Student: The target is the periplasmic heavy metal sensor from Campylobacter iguaniorum.

Its sequence is: MRIFIIFFMLFAFAFGDGHKYKHKYIYNNDLSFLDLSQNQQEEIKNILKNYSKKLKHLRELKDDIEDEKEDLFEESEFDKDKFIELQTDYEMTLLSLQAELLAQIHAVLDKKQRKQLSKNLEHWNIR

The starting minibinder is: SEEEIERLIARLADLQRQMFAALRRVASSDGDEFVRNYRRFRELNRQYFETLRELRRAIERAQ

Predicted starting complex, target first:
Amino acid sequence: MRIFIIFFMLFAFAFGDGHKYKHKYIYNNDLSFLDLSQNQQEEIKNILKNYSKKLKHLRELKDDIEDEKEDLFEESEFDKDKFIELQTDYEMTLLSLQAELLAQIHAVLDKKQRKQLSKNLEHWNIR
Amino acid sequence: SEEEIERLIARLADLQRQMFAALRRVASSDGDEFVRNYRRFRELNRQYFETLRELRRAIERAQ
Repeated sequence: MRIFIIFFMLFAFAFGDGHKYKHKYIYNNDLSFLDLSQNQQEEIKNILKNYSKKLKHLRELKDDIEDEKEDLFEESEFDKDKFIELQTDYEMTLLSLQAELLAQIHAVLDKKQRKQLSKNLEHWNIR
Repeated sequence: SEEEIERLIARLADLQRQMFAALRRVASSDGDEFVRNYRRFRELNRQYFETLRELRRAIERAQ
């Protein structure tokens, strides 16, 4: 069940207007329930800004993958293994960026805030 | 053969280790370094899936 939720969110990011979908997913990652200090808010704002910059760069690099997927679908037989390979390229890279983001957020939070966030990790959309 | 299957499994393990190392470098880098690390990961990912296909064929031949 969790795998399907993550999978759909990633596809939505890939097909939308980057500004609109980026803005929507960033706002869906509201951390106001954590009672962040002013210093924590500034640190997290910078972390999210840098993450958004890396996501934009990744999107630019995936154009070759999208071209390969288009070529793949035009063939007389659809090579499912090649499609999975191409999708894994993007998905694994995105997951590594998300893991780094979570590590940086974790470093900013205290023990109580980490416990509060851990209860809501499935709902925290970082796109 | 069993020797071929064992070799391919060992290669997959080695490729996985390199892929995670490359992904860590992607996540910790910027600019040109980010692009180089991403391209390294992409090549390793291609080799991983190629090796998976070889393993599948080797298992089928052993059955």

All structures and binding outcomes here come from computed predictions of the interface, not from measurements.

The first round is S28R, in the binder's first helix, where serine only grazes target K54. What happens?

Tutor: The ranking stays about level, so the parent sequence is kept. Arginine merely brushes target K54 and E100, probably too lightly for its charge to matter.

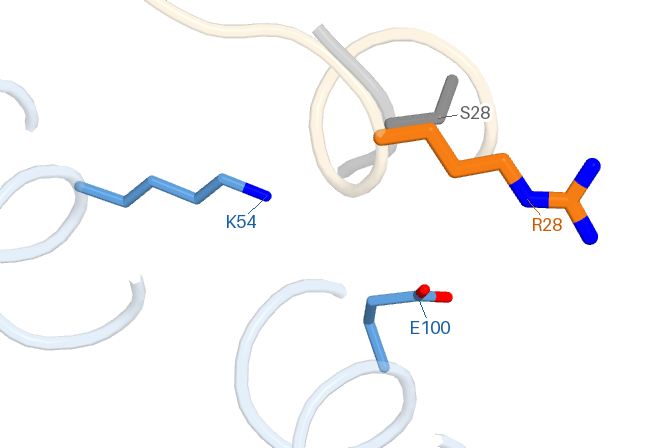
S28R beside target K54 and E100, with the old side chain gray, the new one orange and target residues blue. Dashes in these pictures mark polar contacts in a single prediction; the text follows the consensus of the predictions, so the two can differ.

Student: Binder F49, in the second helix, rests against target I84, E85 and T88. What about F49K?

Tutor: That is expected to hurt, and no reliable binding arrangement emerges. Charged, flexible lysine is probably a poor substitute for the ring's broad nonpolar surface.

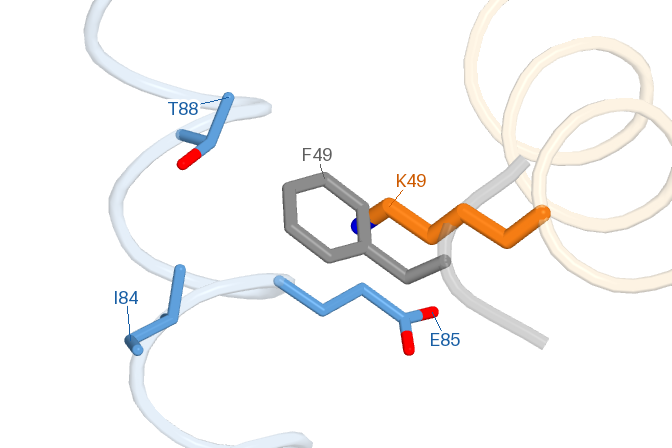
F49K with target I84, E85 and T88.

Student: In the first helix, binder F20 leans on target M92. How does F20N fare?

Tutor: About as well as the parent sequence, which stays. Asparagine makes no lasting contact, and binder Y38 lets go of target D89. However, binder N45 gains contacts with target T88 and D89, and binder R53 pairs with target D79, which may compensate.

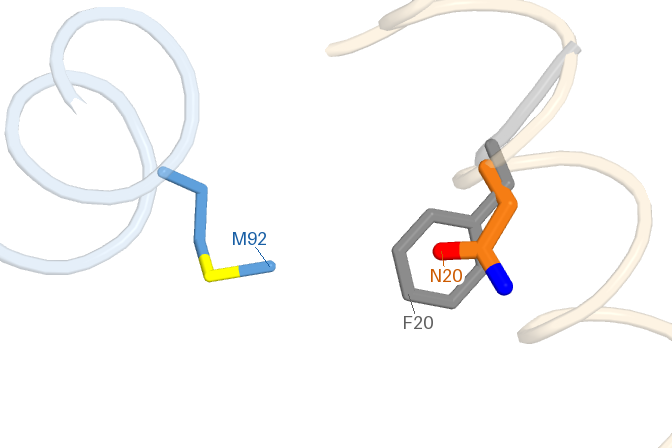
F20N with target M92.

Student: Nearby, binder L23 sits against target M92 and S96. What does L23Y do?

Tutor: It ranks lower, and the binder's placement becomes uncertain. Tyrosine may be too bulky and polar for the space leucine fills.

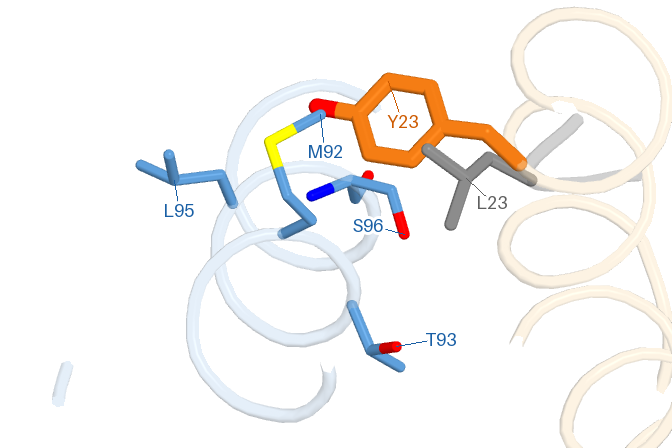
L23Y with target M92, T93, L95 and S96.

Student: Binder Y38, in the second helix, touches target L61, D89 and T93 and hydrogen-bonds to D89. What if Y38F removes its hydroxyl?

Tutor: The modelled interaction gets much stronger, and this becomes the parent sequence. The ring leaves target D89 and lies against L58, L61 and T93. Binder F34 also reaches target L58, and binder N45 gains hydrogen bonds to target T88 and D89, though binder F49 loses T88. Without a hydroxyl to satisfy, the ring seems free to settle into the leucine patch.

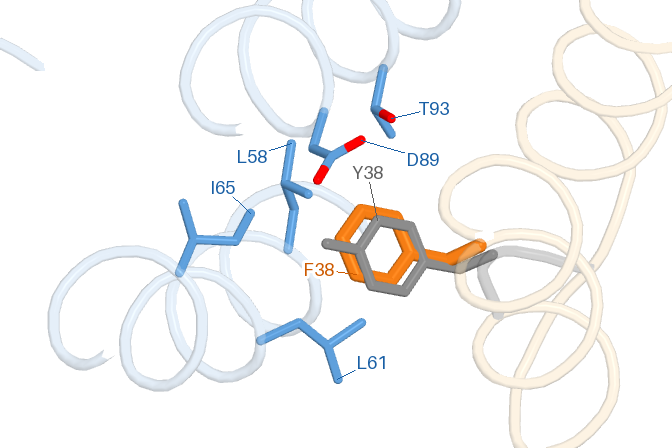
Y38F with target L58, L61, I65, D89 and T93.

Student: Binder L23 now contacts target M92, T93 and S96. What about L23H?

Tutor: It is predicted to destabilize the complex greatly. Histidine keeps target M92 and hydrogen-bonds to S96 but loses T93, while binder F20 slips off M92. The new bond apparently cannot replace leucine's nonpolar fit.

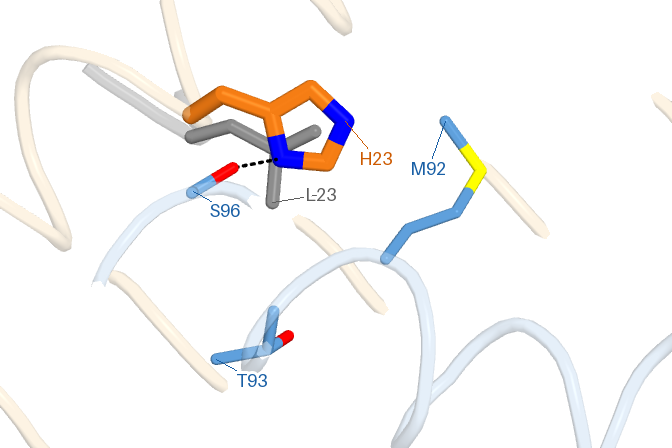
L23H with target M92, T93 and S96.

Student: Binder R42, in the second helix, forms salt bridges with target E68 and D89. How does R42W do?

Tutor: It ranks far lower, with no dependable placement on the target. Tryptophan cannot form those bridges, so this acidic patch probably needs the positive charge, though bulk may also matter.

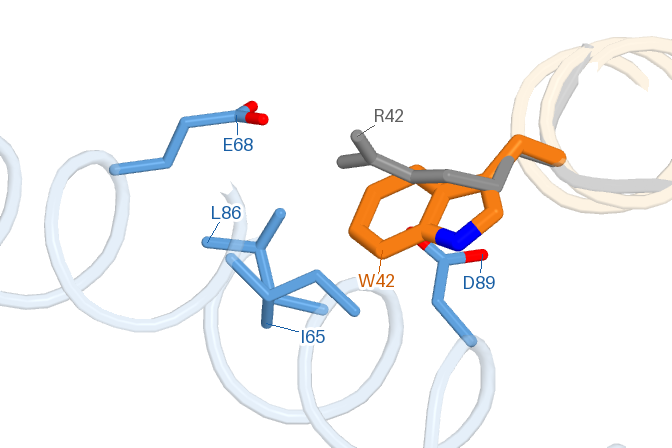
R42W overlaid on the earlier design's pose, with target I65, E68, L86 and D89.

Student: On the same helix, binder F34 spans target K54, H57, L58, L61 and L97. What follows from F34L?

Tutor: The modelled interaction gets weaker. Leucine retains only target K54, suggesting that this patch takes the reach and breadth of a ring as well as nonpolar character.

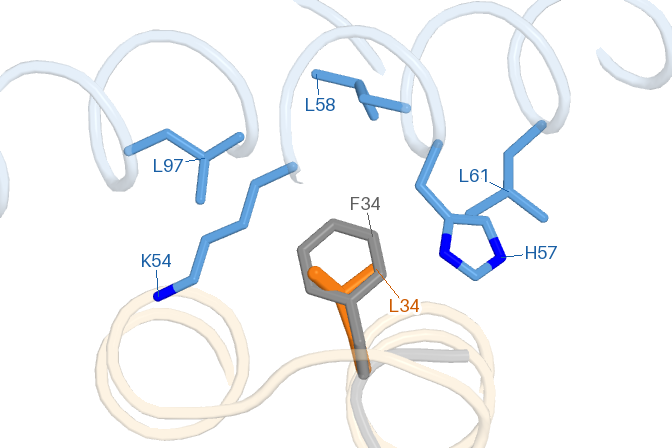
F34L with target K54, H57, L58, L61 and L97.

Student: Binder A21, in the first helix, has no consistent target contact. Does A21E matter?

Tutor: Little change is predicted, and the parent sequence stands. Glutamate also finds no steady partner on the target, which probably explains why its charge is tolerated.

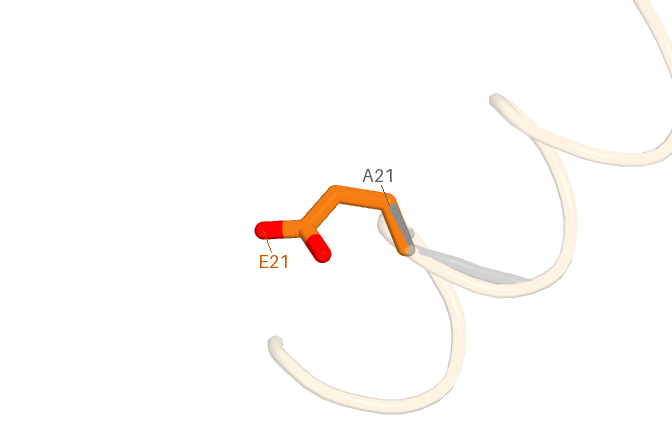
A21E with the old binder overlaid on the new pose and no target residue near enough to draw.

Student: Binder R56, late in the second helix, makes a salt bridge with target D81. And R56M?

Tutor: The ranking hardly moves, so arginine stays. Methionine holds no target contact, and binder F34 loses target L97. This bridge lies at the interface's edge, where exposure to water may make it worth little.

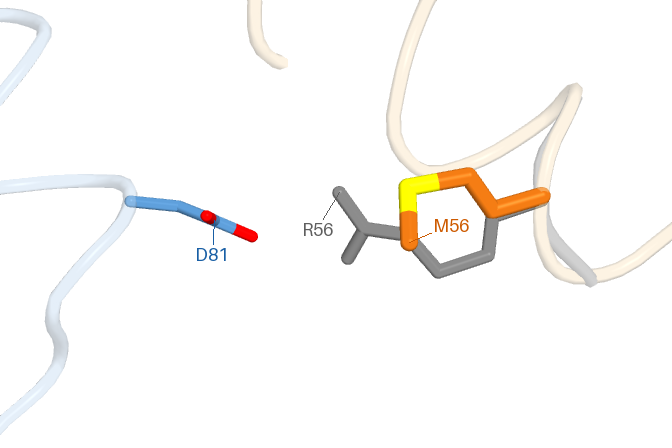
R56M with target D81.

Student: Midway along that helix, binder N45 hydrogen-bonds to target T88, D89 and the backbone of E85. What does N45L do?

Tutor: It is expected to hurt badly, and the bound arrangement is left in doubt. Leucine is similar in size, but its side chain cannot hydrogen-bond, which likely removes an anchor.

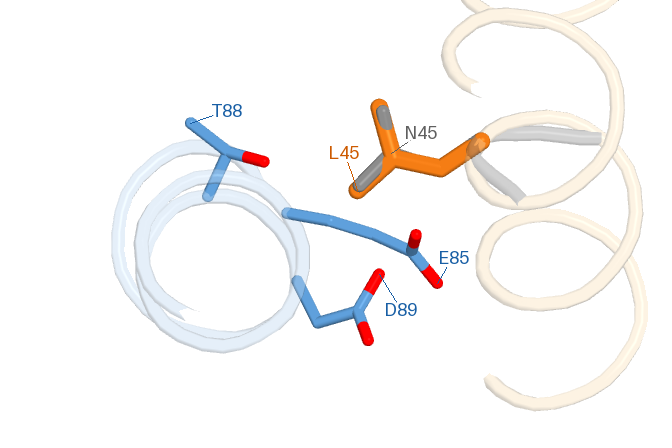
N45L overlaid on the earlier design's pose, with target E85, T88 and D89.

Student: Back at binder L23, against target M92, T93 and S96, what about L23K?

Tutor: That ranks far lower and yields no trustworthy pose. Together with tyrosine and histidine, lysine suggests that this site prefers a compact, nonpolar side chain.

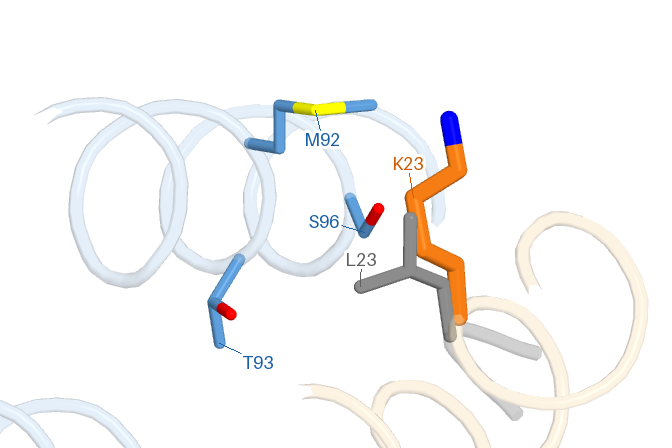
L23K with target M92, T93 and S96.

Student: And N45R, replacing the binder asparagine that bonds to target E85, T88 and D89?

Tutor: The modelled interaction gets much weaker. Arginine forms salt bridges with target E85 and D89, but binder R46, F49 and R56 lose target E85, I84 and D81, respectively. Its length may push that stretch of helix away. Taken with leucine, this points to a need for a short, polar residue.

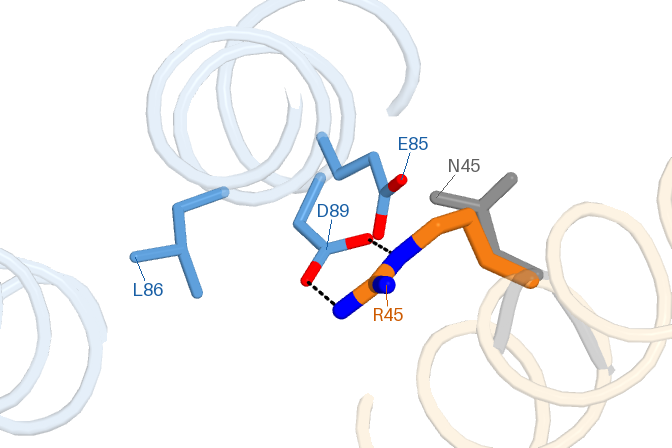
N45R with the old binder overlaid on the new pose, showing target E85, L86 and D89.

Student: Binder S28 lightly brushes target K54. What if S28G removes its side chain?

Tutor: The prediction is essentially unchanged, and serine is retained. Glycine still skims target K54. As with arginine, the side chain here seems to matter little.

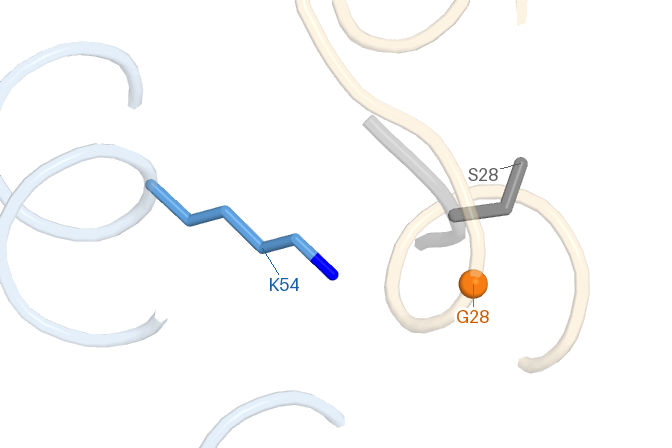
S28G with target K54.

Student: Binder D30, in the loop between the helices, also just reaches target K54. How does D30F fare?

Tutor: A large destabilization of the complex is predicted. Phenylalanine lies against target N50 and K54, but binder F34 and F38 lose target L58, and binder L23 loses target T93. The new loop contact may draw the binder out of its central packing.

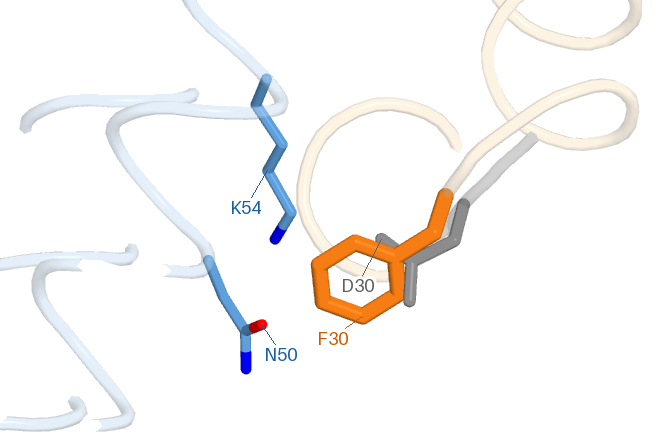
D30F with target N50 and K54.

Student: Early in the second helix, binder V35 touches target H57. What about V35S?

Tutor: It ranks much lower, and no convincing pose is found. Smaller, polar serine probably gives up nonpolar cover beside binder F34 and F38, though valine's modest contact hardly explains so large an effect.

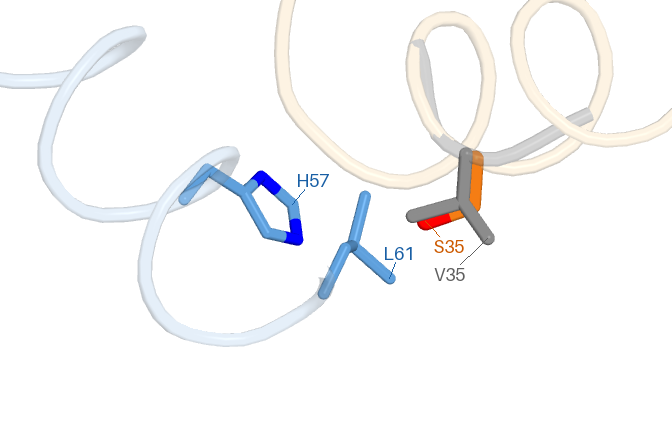
V35S overlaid on the earlier design's pose, with target H57 and L61.

Student: Binder V26, in the first helix, scarcely reaches target T93 and L97. What does V26H do?

Tutor: It is expected to help, and it joins Y38F in the parent sequence. Histidine settles against target T93. Binder A27 gains target S96 and L97, and binder F38 gains target I65, although binder N45 loses its bond to target T88. The larger side chain plausibly fills a gap and seats its neighbors more snugly.

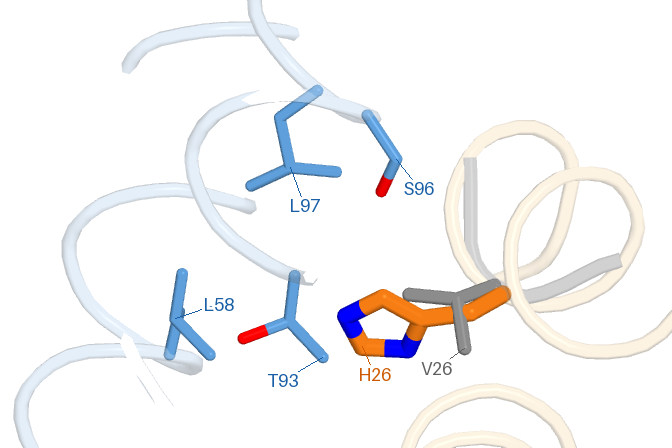
V26H with target L58, T93, S96 and L97.

Student: Binder R46, in the second helix, lies along target E85. And R46K?

Tutor: It ranks about the same and is not carried forward. Lysine keeps that contact, so either long, positive side chain appears to serve.

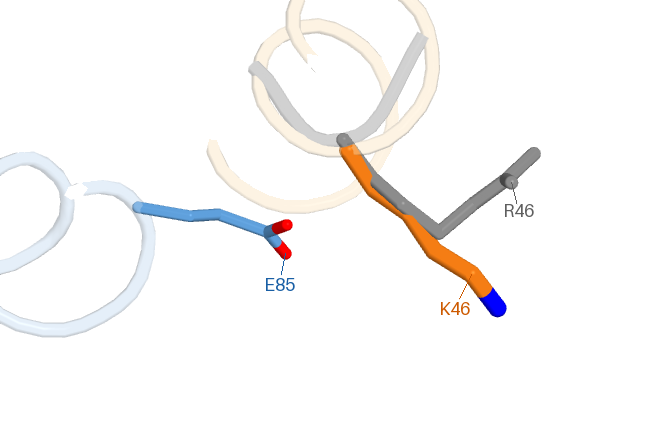
R46K with target E85.

Student: Near the first helix's end, binder A27 nestles against target S96, L97 and E100, and its backbone hydrogen-bonds to target K54. What about A27M?

Tutor: This mutation is expected to hurt severely. Methionine keeps the backbone bond and touches target S96 and E100, but loses L97. The helices probably approach too closely here for a long side chain.

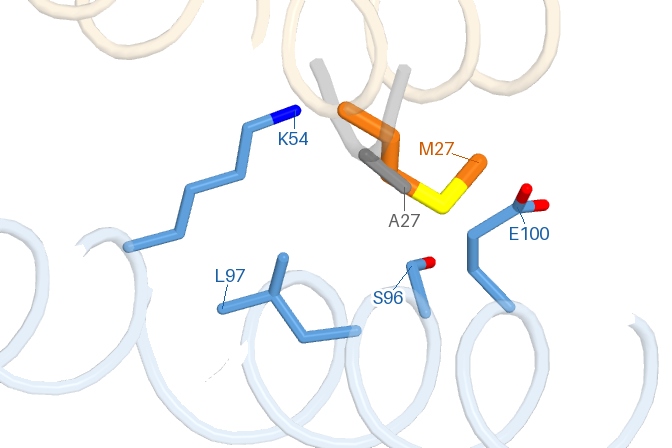
A27M with target K54, S96, L97 and E100.

Student: Which design comes out best, and what does this target want from a binder?

Tutor: Y38F/V26H is best, ranking far higher than the start, with a confidently predicted interface.

Its sequence is: SEEEIERLIARLADLQRQMFAALRRHASSDGDEFVRNFRRFRELNRQYFETLRELRRAIERAQ

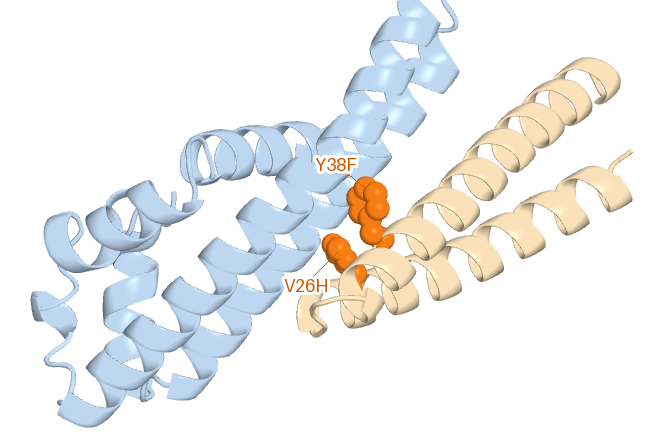
The final complex, with the target pale blue, the binder pale orange and the Y38F/V26H side chains as orange spheres.

The predictions favor a nonpolar core, with binder F34 and F38 covering target L58 and L61, and binder V35 alongside. On the binder's first helix, they favor leucine at 23 against target M92, T93 and S96, histidine at 26 against T93, and a small alanine at 27. The target's acidic stretch is best met by binder R42, bridging target E68 and D89, and the short, polar binder N45, bonding to target D89 and the E85 backbone. Binder F49 adds a ring against target I84.

Binder positions 20, 21, 28, 46 and 56 tolerate the mutations tried. The predictions argue against a hydroxyl on the ring at 38, polar replacements at 23, 35 or 49, a smaller side chain at 34, bulk at 27 or 30, and nonpolar replacements at 42 or 45. They also disfavor gaining a hydrogen bond or salt bridge at the expense of surrounding packing, as in L23H and N45R.